The target is the transcriptional regulator MntR from Flavobacterium.

Target sequence: MTPSEQEYLKQIYLYTHKQNENVSTNALALLVSTKASSVTDMVKKLAAKDLVVHNPYYGTSLSESGEREAIIILRRYLFWQLLLVRKLKIENVEAAALATQLQAVNSDMLSEKLFAFLDCPRHDIFGKFIPGSPDRK

Starting nanobody, numbered sequentially along the chain: QVQLVEYGGGSVQAGGYLRLSCVASGSLSSFNVAGWYRQAPGKERELVASITFTGSTNYADSVKGRFTISRDNAKNTVYLQMNSLKPEDTAVYYCAAVRLGLFVDLYWGQGTQVTVSS

All structures and outcomes here are computed predictions, and no binding was measured.

The first candidate changes binder Val33 to Ile in CDR1, and Gly101 to Arg, Leu102 to Tyr and Phe103 to Pro in CDR3. The original residues contact target Leu30, Phe126 (marginally), Lys128 and Leu14, respectively. Predicted affinity is diminished versus the starting design, which remains the current lead. Ile33 adds target Leu31, Arg101 rests on Phe126, Tyr102 reaches Leu14, Leu74 and Pro131, and Pro103 meets Lys18 and Lys128. Binder Leu100 and Val104 lose some packing, which may offset these gains.

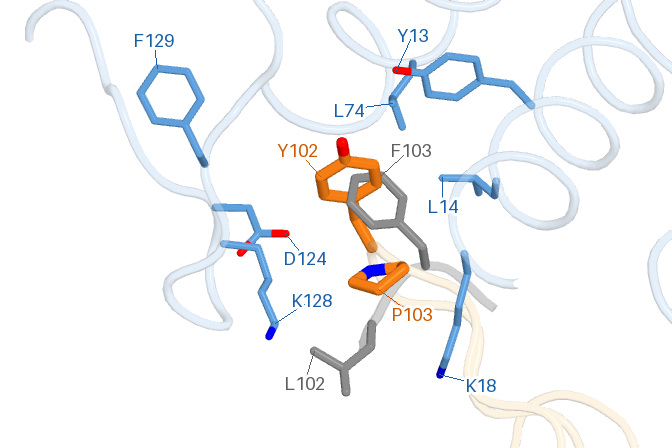
Leu102 to Tyr and Phe103 to Pro near target Leu14, Lys18 and Lys128, with the old binder overlaid on the new pose (old side chains gray, new orange, target blue). In every panel, a dashed line is a polar contact in that particular model; the text follows the consensus of the predictions, so the two can differ.

The next candidate combines Val33 to Ile, Phe53 to Trp, Leu100 to Met and Gly101 to Arg. Beside the contacts already described, Phe53 in CDR2 lies against target Val93, and Leu100 against Asn92, Val93 and Ala96. With these changes, the modelled complex seems much more loosely bound. No reliable pose emerges, so the loss cannot be traced to a contact.

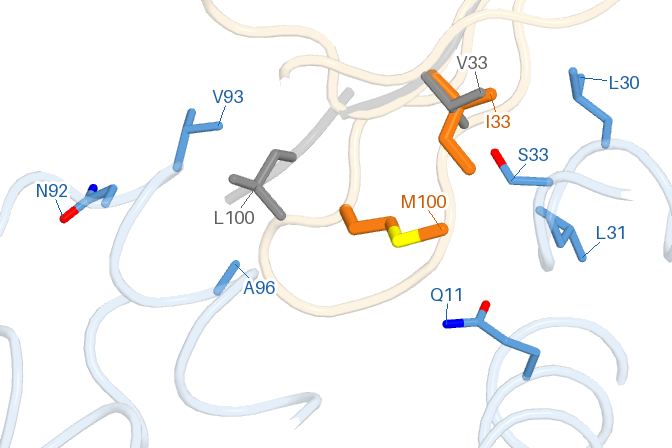
Leu100 to Met and Val33 to Ile, with target Leu30, Leu31, Val93 and Ala96.

Val33 to Ile is then tested alone, enlarging a side chain that sits on target Leu30. Relative to the current lead, it makes the predicted interaction much weaker, and the binder's placement is uncertain. The extra carbon may fit poorly here, although the first candidate keeps a pose with it, so context appears to matter.

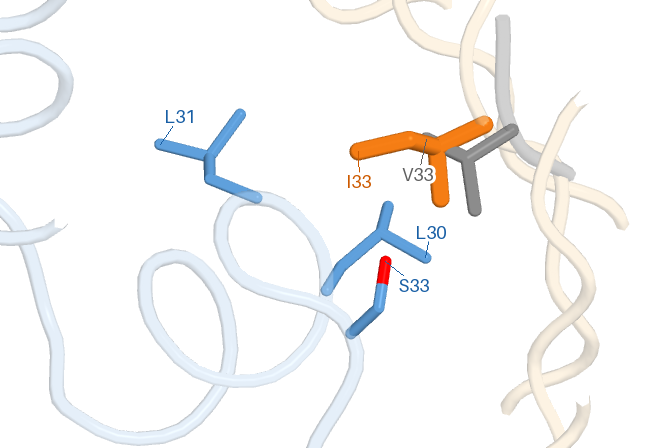
Val33 to Ile beside target Leu30, Leu31 and Ser33.

Another candidate carries Gly35 to Leu, Ser50 to Gly, Asn58 to His and Gly101 to Thr. Binder Gly35 and Ser50 graze target Leu30, and Gly101 grazes Phe126. Asn58, in CDR2, hydrogen bonds to the backbone of target Ser33 and touches Thr34. Predicted binding goes down sharply, without a dependable pose. Crowding near target Leu30 or disruption of the hydrogen bond could contribute.

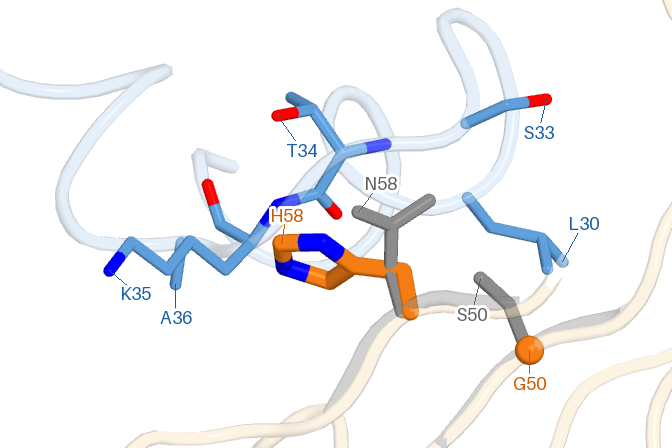
Asn58 to His and Ser50 to Gly overlaid on the earlier pose, near target Leu30, Ser33 and Thr34.

Leu102 to Asn replaces a CDR3 side chain that leans on target Lys128. Predicted affinity improves, and this candidate becomes the current lead. Asn102 hydrogen bonds to target Gln81 and Asp124 and packs against Leu78, Asp124 and Phe126. A short amide probably suits this site because it can pair with polar groups that leucine leaves unused.

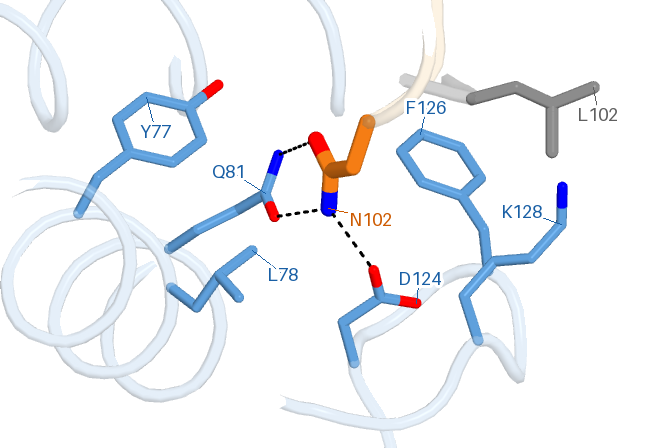
Leu102 to Asn among target Leu78, Gln81, Asp124 and Phe126.

Gly101 to Arg and Phe103 to Tyr follow together. In the current lead, Gly101 skims target Phe126, and Phe103 contacts Leu14, Lys18 and Lys128. The modelled complex seems more tightly bound, and both changes are carried forward. Arg101 still only brushes target Phe126, and Tyr103 keeps just Lys18. Binder Val104 loses a backbone hydrogen bond to target Gln19, and binder Asp105 loses its salt bridge to target Lys18. The contacts do not explain the gain.

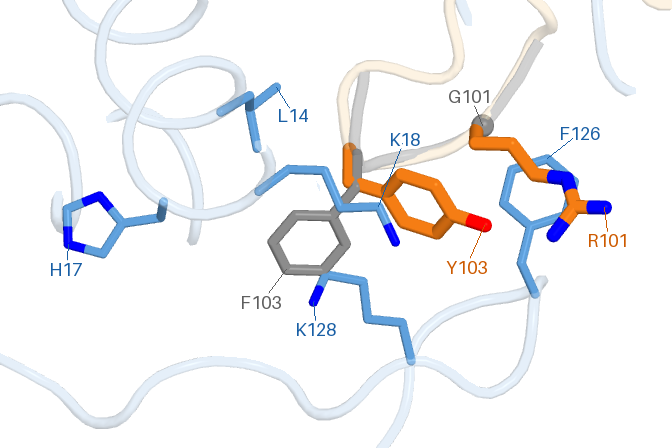
Phe103 to Tyr and Gly101 to Arg near target Leu14, Lys18 and Phe126.

Leu28 to Ile alters a CDR1 residue with no stable target contact. It makes the predicted interaction weaker than that of the current lead. Ile28 also stays clear of the target, while binder Leu100 leaves target Asn92 and Phe126 and the Asp105 salt bridge returns. The effect is presumably indirect.

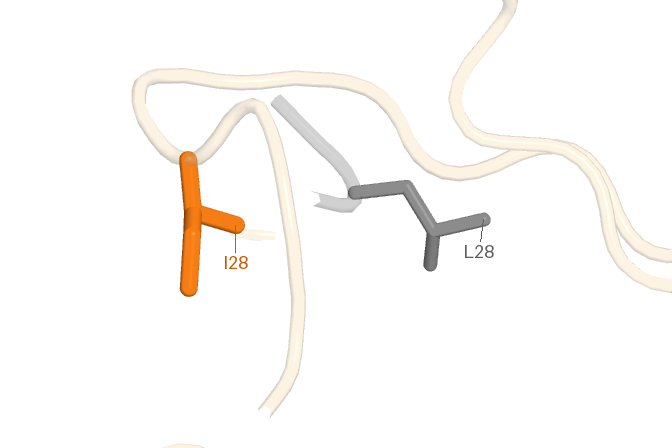
Leu28 to Ile, with the old binder overlaid on the new pose and no target residue close enough to draw.

Arg101 to Lys and Tyr103 to Phe modify the residues next to target Phe126 and Lys18, respectively. Predicted binding falls steeply. Lys101 rests on target Phe126, Phe103 adds Lys128, and the polar links of binder Val104 and Asp105 return, while Leu100 again leaves target Asn92 and Phe126. The guanidinium, the hydroxyl or both may matter in ways these contacts do not reveal.

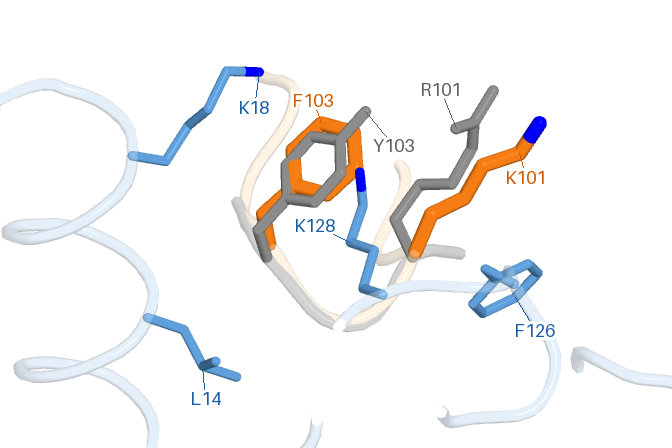
Tyr103 to Phe and Arg101 to Lys near target Lys18, Phe126 and Lys128.

Asn58 to Val replaces the amide that bonds to the backbone of target Ser33. Predicted affinity is diminished versus the current lead. Val58 touches target Ser33, Thr34 and Lys35, but its side chain cannot hydrogen bond, and binder Leu100 also loses packing. This target loop likely prefers a polar partner.

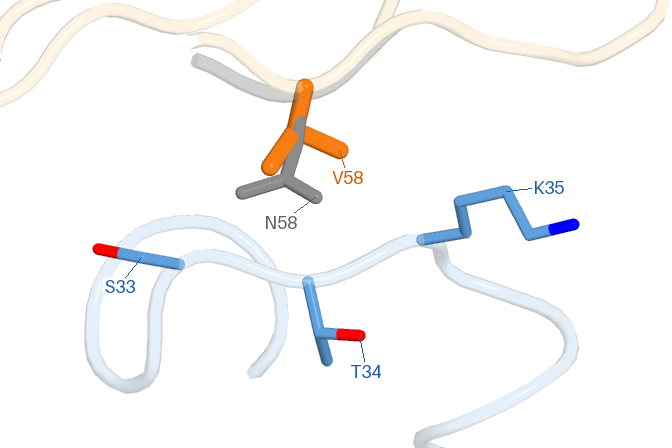
Asn58 to Val against target Ser33, Thr34 and Lys35.

The next candidate makes Phe53 to Arg, Tyr59 to Phe, Leu100 to Ala and Asn102 to Ala. Binder Phe53 and Leu100 share target Val93, Tyr59 lightly touches Lys35, and Asn102 bonds to Gln81 and Asp124. The modelled complex seems far more loosely bound and has no settled geometry. Removing the Asn102 amide is one plausible cause among several.

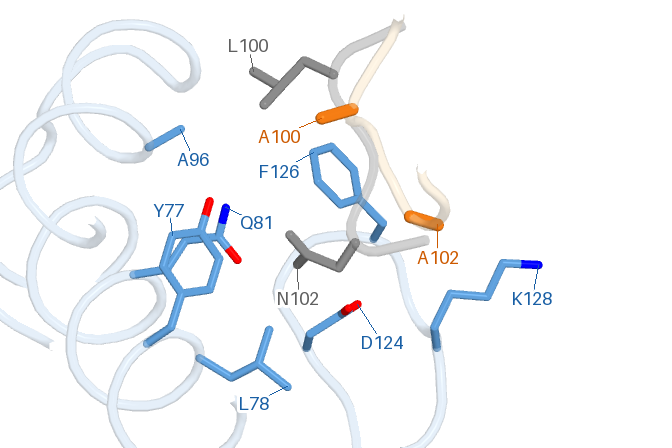
Asn102 to Ala and Leu100 to Ala, with target Gln81, Ala96, Asp124 and Phe126.

Gly35 to Ser is paired with Phe53 to Leu, at positions that skim target Leu30 and pack against Val93, respectively. The predicted interaction is much weaker than the current lead's, with no trustworthy pose. Position 35 may lack room for a side chain, or position 53 may need its ring.

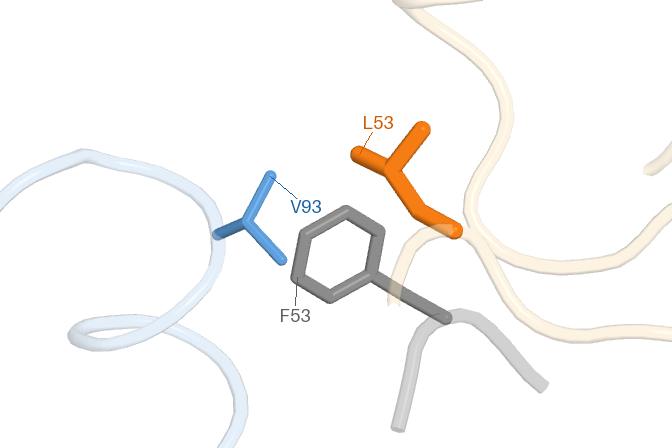
Phe53 to Leu beside target Val93.

Ser50 to Tyr, Thr52 to Leu, Ala96 to Ile and Arg101 to Val all affect marginal contacts: binder Ser50 and Ala96 with target Leu30, Thr52 with Ser33, and Arg101 with Phe126. Predicted binding drops sharply, and the pose is unresolved. Three of the changes add bulk, so crowding around target Leu30 and Ser33 is a possible reason.

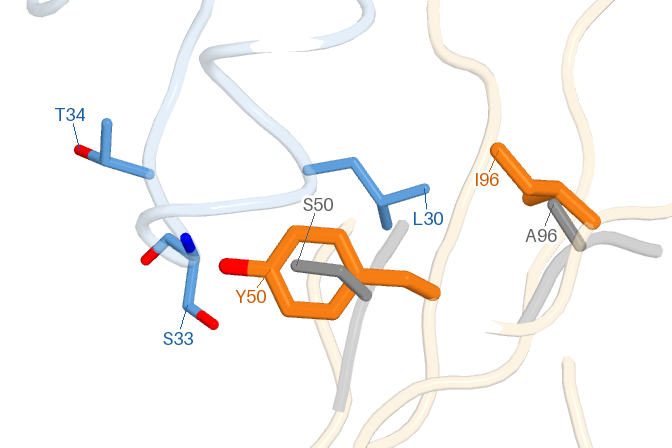
Ser50 to Tyr and Ala96 to Ile near target Leu30, Ser33 and Thr34.

Asn102 to Tyr and Tyr103 to Pro replace the partner of target Gln81 and Asp124 and the ring against Lys18. Predicted affinity is greatly diminished versus the current lead. Tyr102 lies against target Leu14, Leu74 and Lys128, Pro103 meets Lys18 and Lys128, and binder Leu100 loses packing. The new contacts, including polar links from binder Val104 and Asp105 to target Lys18, apparently cannot replace the Asn102 hydrogen bonds and the Tyr103 ring.

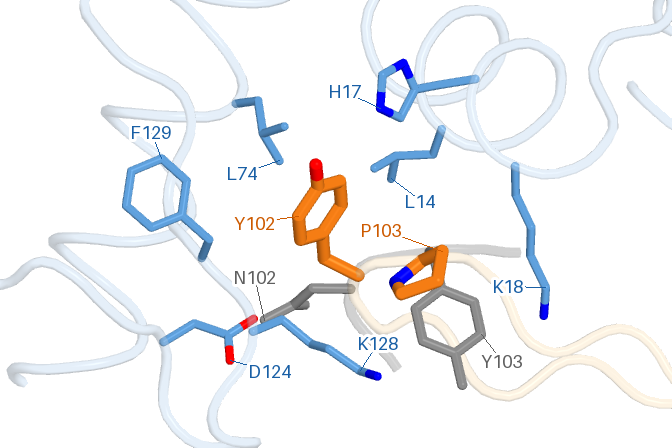
Asn102 to Tyr and Tyr103 to Pro near target Leu14, Lys18, Leu74 and Asp124.

Asn102 to Tyr and Tyr103 to Pro are next combined with Val33 to Asn and Phe53 to Trp, at the residues touching target Leu30 and Val93. The modelled complex seems more loosely bound than the current lead. Asn33 hydrogen bonds to the backbone of target Leu30 and Leu31, Trp53 keeps Val93, and Tyr102 again makes packing contacts only. The loss is smaller than in the previous candidate, suggesting that Asn33, Trp53 or both partly compensate.

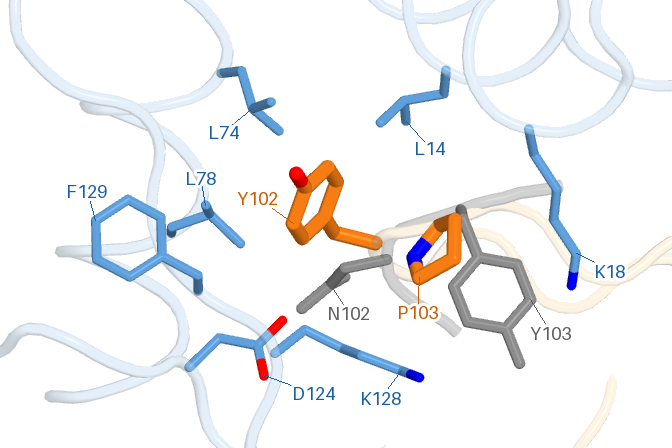
Asn102 to Tyr and Tyr103 to Pro, with target Leu14, Lys18, Leu78 and Lys128.

Asn58 to Phe and Tyr103 to Phe change the residues contacting target Ser33 and Lys18. Relative to the current lead, they make the predicted interaction weaker. Like valine before it, Phe58 touches target Ser33, Thr34 and Lys35 without the hydrogen bond, while Phe103 adds Lys128. The result is consistent with a polar preference at position 58, though the missing hydroxyl at 103 may contribute.

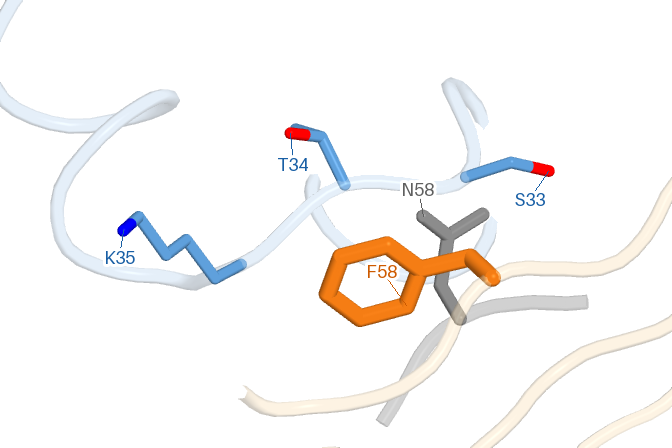
Asn58 to Phe against target Ser33, Thr34 and Lys35.

A further candidate combines Leu28 to Ile, Val33 to Asn, Thr54 to Gly and Leu100 to Gln. Binder Leu28 and Thr54 have no lasting target contact, Val33 sits on target Leu30, and Leu100 touches Asn92, Val93, Ala96 and Phe126. Predicted binding goes up strongly, making this the current lead. Asn33 hydrogen bonds to target Ser33 and the backbone of Leu30 and Leu31, while Gln100 trades its predecessor's packing for a hydrogen bond to target Gln11. Binder Tyr103 gains target Tyr13 and Leu14, and Val104 forms a backbone-to-backbone bond with target Leu14, although binder Leu47 and Asn102 lose some packing. Ile28 and Gly54 remain out of contact. The added hydrogen bonds are a likely reason for the gain, but no single change can be credited.

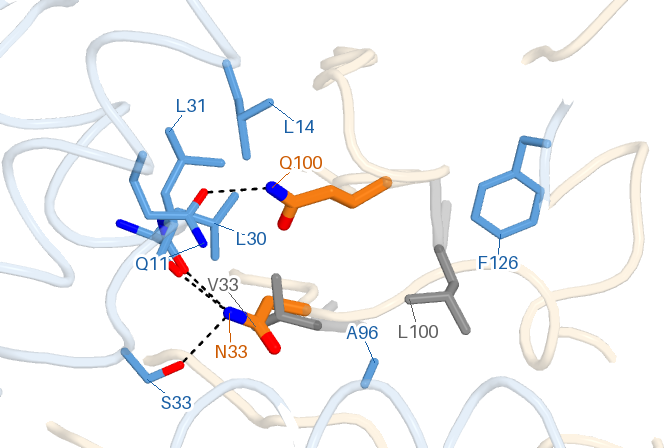
Leu100 to Gln and Val33 to Asn, with target Gln11, Leu30, Leu31 and Ser33.

This candidate is the best overall, with a confidently modelled interface and much stronger predicted binding than the start. It carries Ile28, Asn33, Gly54, Gln100, Arg101, Asn102 and Tyr103.

Final sequence: QVQLVEYGGGSVQAGGYLRLSCVASGSISSFNNAGWYRQAPGKERELVASITFGGSTNYADSVKGRFTISRDNAKNTVYLQMNSLKPEDTAVYYCAAVRQRNYVDLYWGQGTQVTVSS

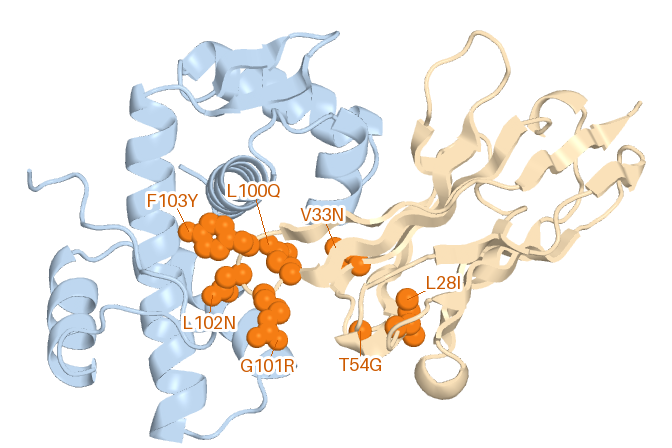
The final complex, with the target pale blue, the binder pale orange and side chains that differ from the start as orange spheres.

The predictions favor a binder that surrounds a hydrophobic patch with well-placed hydrogen bonds. Binder Tyr37, Val98, Tyr103, Val104 and Leu106 supply nonpolar or aromatic cover for target Leu14, Tyr15, Leu30 and Leu31. Framework Tyr37, Arg45 and Leu47 hydrogen bond to target Asn26, and acidic binder Asp61 and Asp105 pair with target Lys35 and Lys18, though these roles are not tested by substitution. Single changes support asparagine at binder position 102, facing target Gln81 and Asp124, and at 58, facing the Ser33 backbone. Asn33 with Gln100, and Arg101 with Tyr103, are favored only as parts of combinations.

The predictions disfavor isoleucine at binder position 33 and nonpolar side chains at 58. With less certainty, they also disfavor Tyr102 with Pro103, and added bulk at positions 35, 50 and 96 near target Leu30. For this target, matching polar groups appears more useful than adding packing alone.